# Mutations at the interface of a minibinder with a Bacteroides immunity protein

Target, an immunity protein 45 domain-containing protein from Bacteroides (possibly one domain of it): MVKLINYTEYLSRGAILKCKGKYPYEDTLYFMVAEQIGVQAYQLWTISGYYAGMILHKLPSDANYETYAVSTKWLVGNWHEWGYIDCPLEDVWAVENEELFSNLNIKMLNSSY

Starting minibinder, 78 residues: NKVDLSGLEPGTLVLPLEVSYKSDSEDEARRVAERGAVAFLIRRVGSKLRSFAVKQVEFLDKDKNGVYTFFIVLFFKV

A model of the two together, with the target as the first chain:
Amino acid sequence: MVKLINYTEYLSRGAILKCKGKYPYEDTLYFMVAEQIGVQAYQLWTISGYYAGMILHKLPSDANYETYAVSTKWLVGNWHEWGYIDCPLEDVWAVENEELFSNLNIKMLNSSY
Amino acid sequence: NKVDLSGLEPGTLVLPLEVSYKSDSEDEARRVAERGAVAFLIRRVGSKLRSFAVKQVEFLDKDKNGVYTFFIVLFFKV
């Protein structure tokens, strides 16, 4: 887990941003970089807490790093408009998908309904 | 454990999971397992995912090594 401001050149699909939450909601909020439907662009999807399932922002294609990721430099430079602005930029952490799953064991169960 | 299908709308897909995480705290393990399940769903479905909700998060077991296991059910639409 690395501060966003010190992160590498891009955030891949599935990368996670860990942010400070704001009272009265959760102390920590997590957002995931995900592809948009039908366009070559990315979005920040809320994956924790009360608002899990809501899209924070649909990012413009200007945010793209080539065709496959979000530019870290763009997101840092535009955090005041396109980030979770209740969390100061210096308190934002990047967590890669592989890092998230390394300590989890997830087993799909057969759906019988 | 059973999937609670009450209120299931037509066209909704169901993903039941067992999720384990080693922790000193059940509360931490629950939050991590839930977040991990959601991340798993989003990564697996990709750009086709329209919506989701965490329907169930139920404690199943804690072993002698501090590994918590939860039964987690996600509802989603594509």

The site has two adjoining parts. The binder's first strand pairs with the target segment from Asn105 to Leu109 through backbone hydrogen bonds. Beside it, the binder's helix and second strand cover a largely hydrophobic target surface that includes Met32, Trp45, Ile47 and Phe101.

All structures and binding effects described here are computed, not measured. Each variant carries mutations in the binder and is compared with the parent, the best design up to that point.

## The first strand and the loop after the helix

With valine in place of Glu18 and tyrosine in place of Ser47, the design is predicted to bind far worse. In the parent, Glu18 makes a backbone hydrogen bond with target Lys107 and lies against target Leu109, while Ser47 touches target Glu35. The variant cannot be placed reliably on the target, so its contacts offer no explanation, and neither mutation can be blamed alone.

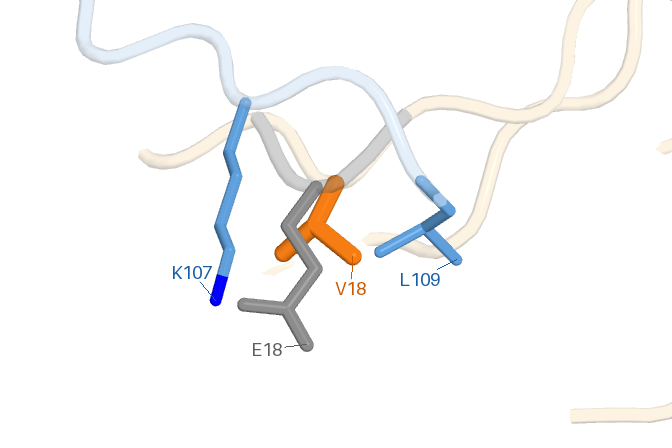
Valine (orange) in place of Glu18 (gray), with target Lys107 and Leu109 in blue. These views use one predicted model apiece and draw its polar contacts as dashes; some don't hold up in repeat predictions, and the text doesn't count them.

A variant with isoleucine in place of Leu13 and lysine in place of Tyr21 is predicted to bind better and becomes the parent. Leu13 only grazes target Tyr113, and Ile13 has no consistent target contact. Tyr21 rests on target Asn103 and Leu104, of which Lys21 keeps only Leu104. Elsewhere, binder Ala39 gains target Leu100 and binder Phe52 gains target Ile47, while binder Ser47 leaves target Glu35. The added hydrophobic contacts may help, but this variant does not separate the two mutations.

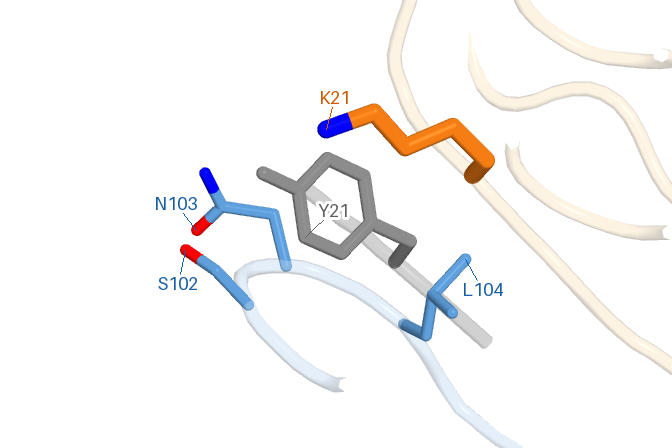
Lysine in place of Tyr21, with target Ser102, Asn103 and Leu104.

Serine in place of Leu17, together with lysine in place of Ser47, gives a variant predicted to bind far worse. Leu17 lies against target Ile106 and Met108, whereas serine reaches only Met108. Position 47 exchanges target Arg13 for Glu35, and binder Arg44 loses target Met108. A small polar residue probably covers this hydrophobic stretch poorly, although the loop mutation may contribute.

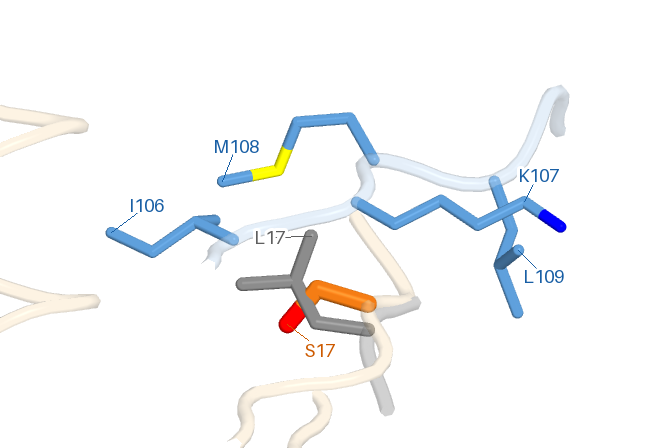
Serine in place of Leu17, with the target segment from Ile106 to Leu109.

## The helix and second strand

With glycine in place of Ile42, predicted binding is far worse. The isoleucine extends from the helix onto target Met32 and Ile47, and the variant has no dependable bound arrangement. Glycine removes that hydrophobic side chain and also tends to destabilize helices, so either effect could be responsible.

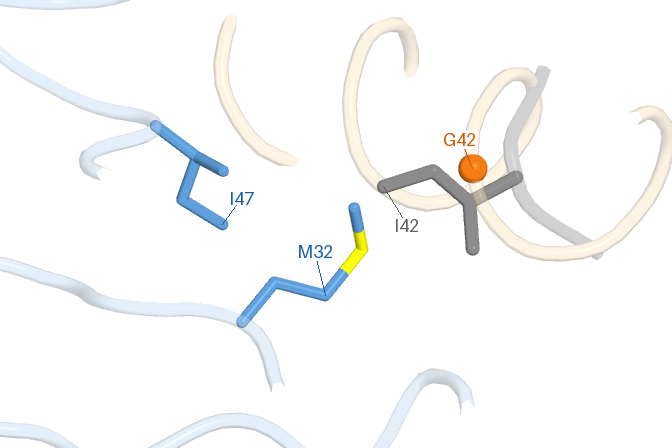
Glycine in place of Ile42, with target Met32 and Ile47.

The variant with arginine in place of Phe52 is predicted to bind far worse. From the second strand, the phenyl ring contacts target Trp45, Ile47, Ala52 and Gly53. Arginine trades these contacts for a hydrogen bond to the backbone of target Ala52. New hydrogen bonds also link binder Lys21 and Lys22 to target Ser102 and Asn103, but the polar gains apparently cannot make up for the ring.

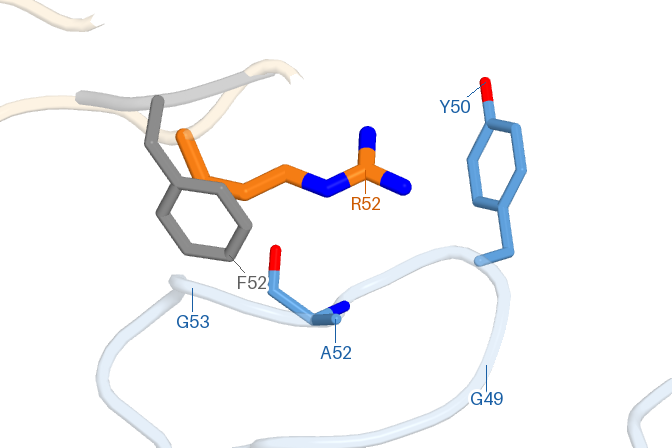
Arginine in place of Phe52, with the parent superimposed on the variant's pose beside target Gly49, Tyr50, Ala52 and Gly53.

Tyrosine in place of Arg44, on the helix, makes predicted binding worse. Both side chains contact target Met108, so the local contacts do not explain the difference. Binder Arg35 and Ala39 both lose target Leu100, which may mean that the helix sits less well with a rigid ring at this position.

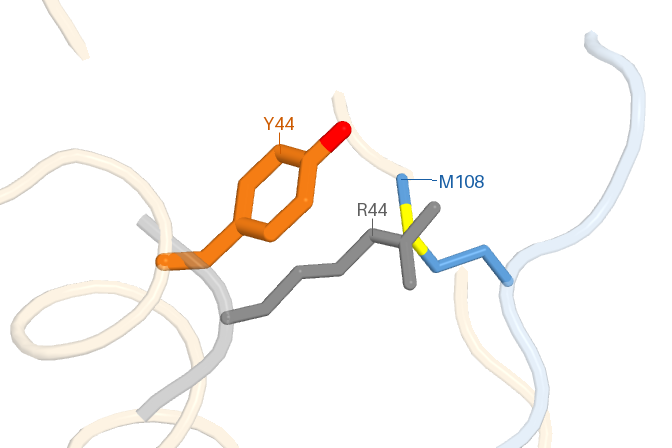
Tyrosine in place of Arg44, with target Met108.

## The target's pairing strand and the surface beside it

With tyrosine in place of Ser20, the design is predicted to bind worse. This first-strand position keeps its backbone hydrogen bond with target Asn105, and the ring adds packing against the same residue. However, binder Arg35 and Ala39 lose target Leu100, and binder Phe52 loses target Ile47. Extra contact along the strand may come at the expense of the neighboring hydrophobic surface.

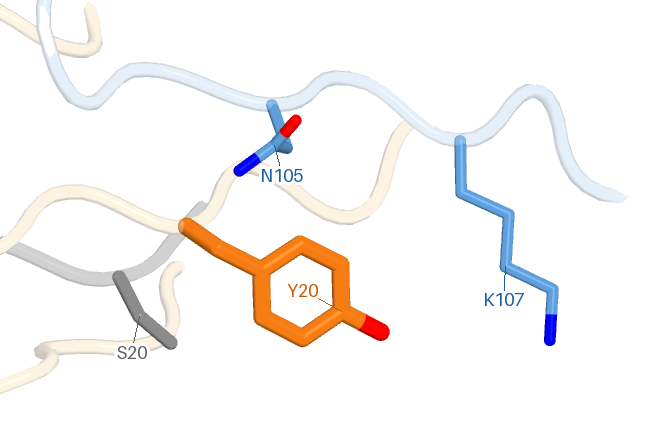
Tyrosine in place of Ser20, with target Asn105 and Lys107.

Methionine in place of Gly36 yields a variant predicted to bind far worse. In the parent, this helix glycine makes glancing contact with target Leu100, Phe101, Leu104 and Ile106. No reliable complex emerges for the variant. The likely cause is crowding, since the helix passes so near the target that a long side chain would have little room.

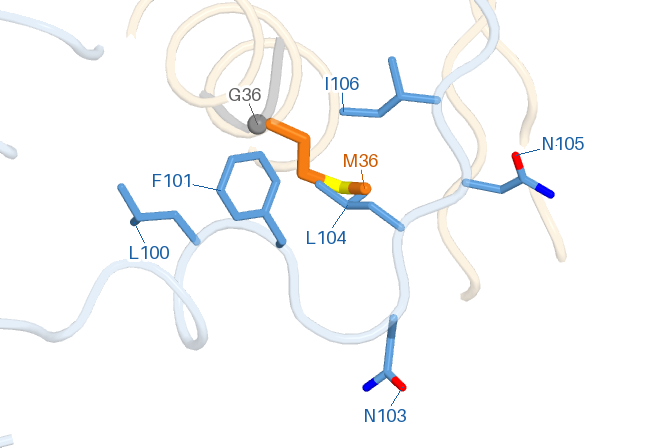
Methionine in place of Gly36, with the variant superimposed on the parent's pose near target Leu100, Phe101, Leu104 and Ile106.

For valine in place of Phe40, the prediction is far worse binding. Phe40, one helical turn further on, spans target Ile106 and Met108. Valine touches target Phe101 and Ile106 but not Met108, and binder Ala39 and Phe52 lose target Leu100 and Ile47, respectively. Being smaller and less suited to a helix, valine probably fills this space poorly despite its hydrophobicity.

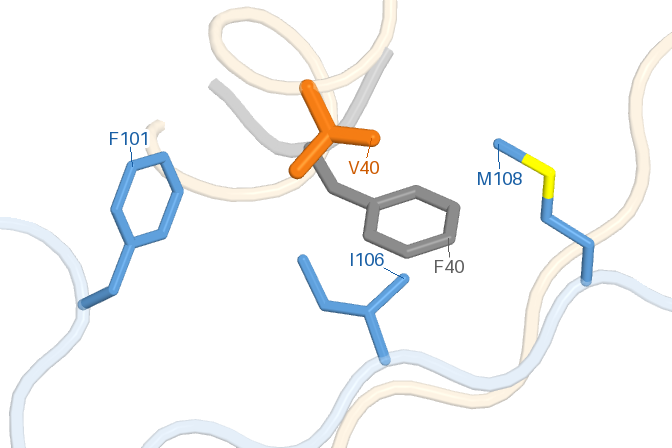
Valine in place of Phe40, with target Phe101, Ile106 and Met108.

## The surface around target Met32, Ile47 and Ala52

A variant with valine in place of Arg43 is predicted to bind worse. The arginine lies against target Phe101, whereas valine contacts target Met32 and hydrogen-bonds through its backbone to target Arg13. Arginine's long aliphatic stem may cover the target's aromatic ring in a way that a short, branched side chain cannot.

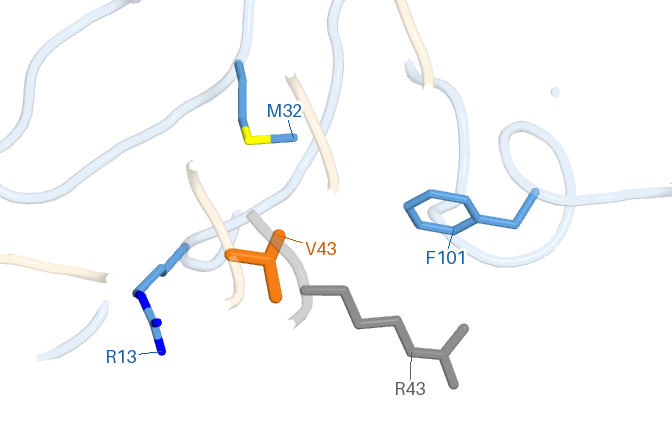
Valine in place of Arg43, with target Arg13, Met32 and Phe101.

With alanine in place of Val38, the design is predicted to bind far better, and the mutation is carried forward. Alanine retains the contact with target Ile47, while binder Arg35 gains that same residue, binder Ile42 gains target Trp45, and binder Lys21 hydrogen-bonds to the backbone of target Ser102. Alanine favors helices and takes less room than valine, which may let its neighbors settle onto the target. Binder Ala39 and Phe52 lose target Leu100 and Ile47 here too, so those losses alone are unlikely to explain the earlier setbacks.

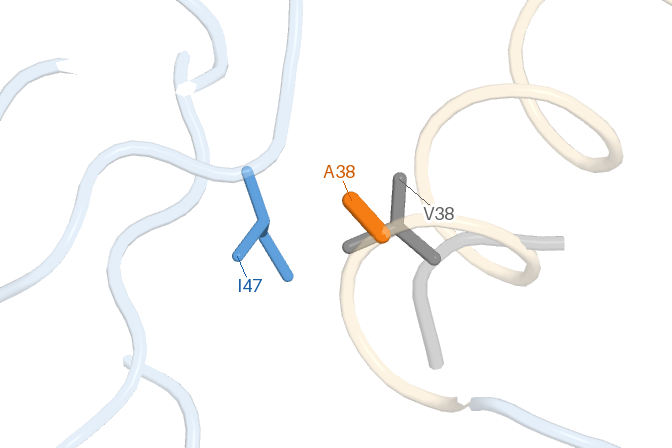
Alanine in place of Val38, with target Ile47.

Methionine in place of Val54 leads to worse predicted binding. The valine, on the second strand, just reaches target Ala52, and methionine finds no lasting contact despite its length. Binder Arg35 also loses target Ile47 and Leu100, suggesting an indirect effect on the helix.

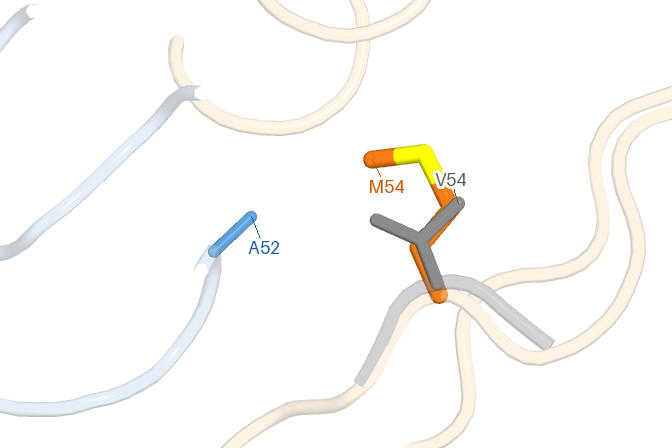
Methionine in place of Val54, with target Ala52.

The variant carrying leucine in place of Ala39 is predicted to bind far worse. Alanine contacts target Phe101, and leucine adds target Met32 and Leu100. Its helix neighbors give way, however, with Arg35 losing target Leu100 and Arg43 losing target Met32. The larger side chain plausibly acts as a wedge, touching more of the target while spoiling the fit around it.

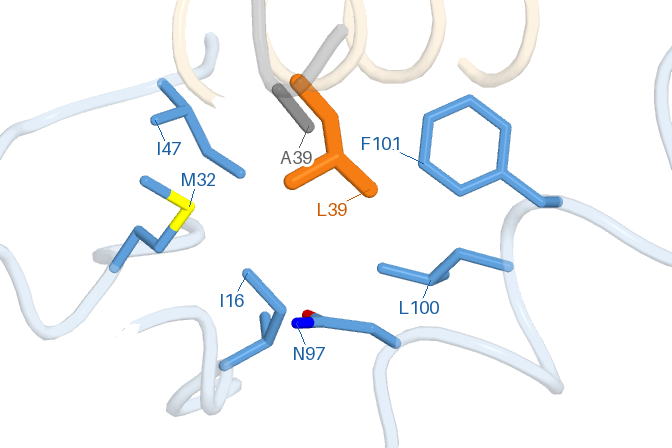
Leucine in place of Ala39, among target residues including Met32, Ile47, Leu100 and Phe101.

## The rim of the site and the strand pairing

With glutamate in place of Pro16, the design is predicted to bind about as well as the parent, which is retained. The backbone hydrogen bond with target Leu109 persists, while packing shifts from that residue to target Asn110. The backbones of binder Glu16 and Val14 also gain hydrogen bonds to target Asn110, with no evident net benefit.

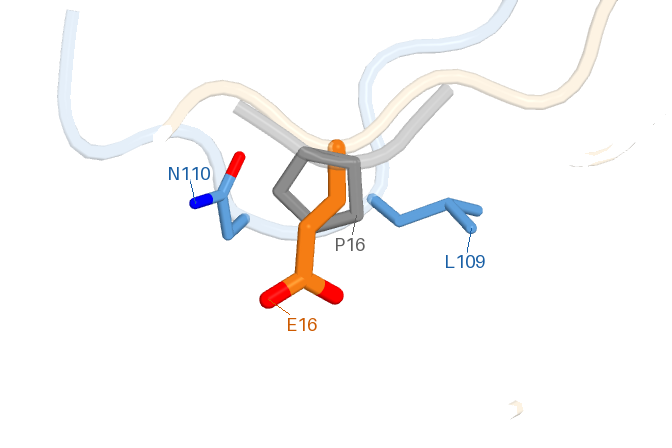
Glutamate in place of Pro16, with target Leu109 and Asn110.

Leucine in place of Arg50 leaves predicted binding essentially unchanged and is not carried forward. Either residue, on the second strand, rests against target Ile37. This contact appears to need only an aliphatic surface, which both side chains supply.

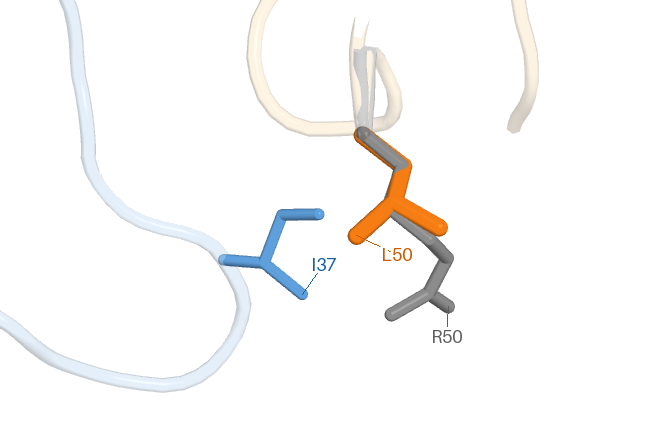
Leucine in place of Arg50, with target Ile37.

A variant with valine in place of Ala37 is predicted to bind worse. Alanine only brushes target Ile106, and valine makes fuller contact with no changes elsewhere. The contacts do not account for the outcome, though crowding or valine's lower helix propensity could.

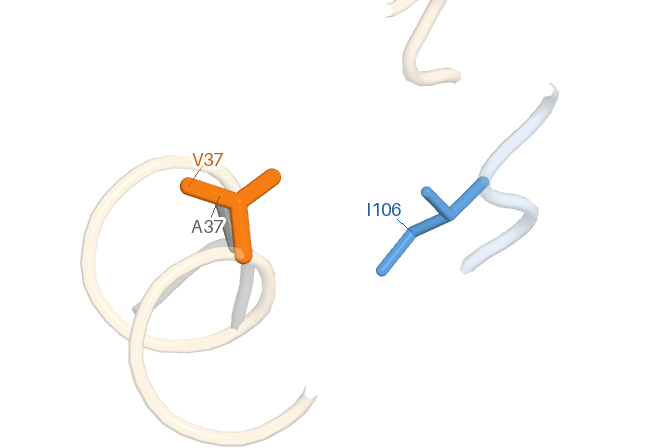
Valine in place of Ala37, with target Ile106.

With tyrosine in place of Lys21, the design is predicted to bind better, and this return to the starting residue is kept. Tyrosine gives up the hydrogen bond to the backbone of target Ser102 but lies against target Asn103 as well as Leu104. Broad ring packing seems to suit this edge better than a hydrogen bond from a flexible side chain. The result also suggests that Ile13 supplied the gain when it arrived with Lys21, although it is never tested alone and the background now includes Ala38.

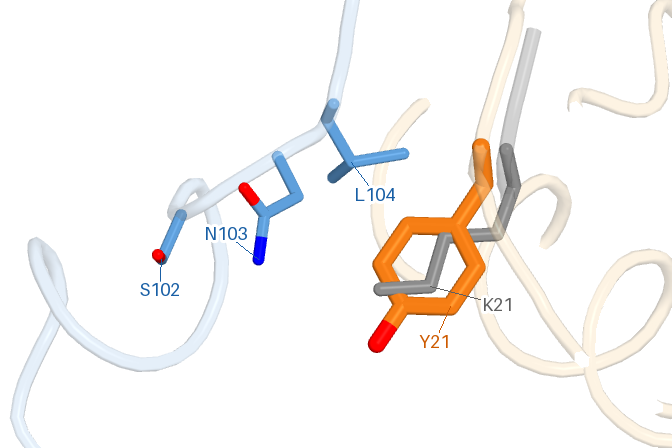
Tyrosine in place of Lys21, with target Ser102, Asn103 and Leu104.

## The whole interface

The best design overall is this last variant: NKVDLSGLEPGTIVLPLEVSYKSDSEDEARRVAERGAAAFLIRRVGSKLRSFAVKQVEFLDKDKNGVYTFFIVLFFKV

It differs from the start by isoleucine in place of Leu13 and alanine in place of Val38. It is predicted to bind far better than the starting design, and its interface is modelled with confidence. In this complex, Ile13 contacts target Tyr113 and Ala38 contacts target Ile47.

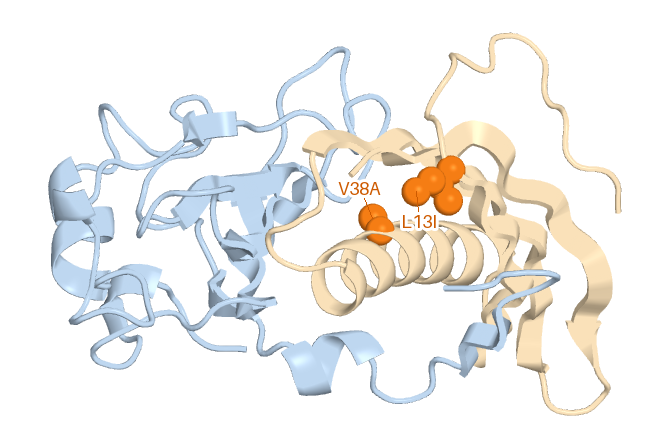
The final complex, with the target in pale blue, the binder in pale orange and the side chains that differ from the start as orange spheres.

The predictions favor a binder that combines strand pairing with a closely fitted helix. Binder positions 16, 18 and 20 make the backbone hydrogen bonds with target Leu109, Lys107 and Asn105. Along that strand, tyrosine is preferred to lysine at 21, serine is preferred to tyrosine at 20, and position 17 probably needs a hydrophobic residue. Large nonpolar side chains carry much of the remaining interface: binder Phe40 on target Phe101, Ile106 and Met108, binder Ile42 on target Met32 and Trp45, and binder Phe52 on target Trp45, Ala52 and Gly53.

Where the helix runs close to the target, the predictions favor small binder residues, with glycine at 36 and alanine at 37, 38 and 39. Arginine fares better than the alternatives tried at 43 and 44, while position 16 tolerates glutamate and position 50 tolerates leucine. The changes to avoid are added bulk at positions 36 to 39 and small or charged replacements for the hydrophobic anchors, even when they bring new contacts.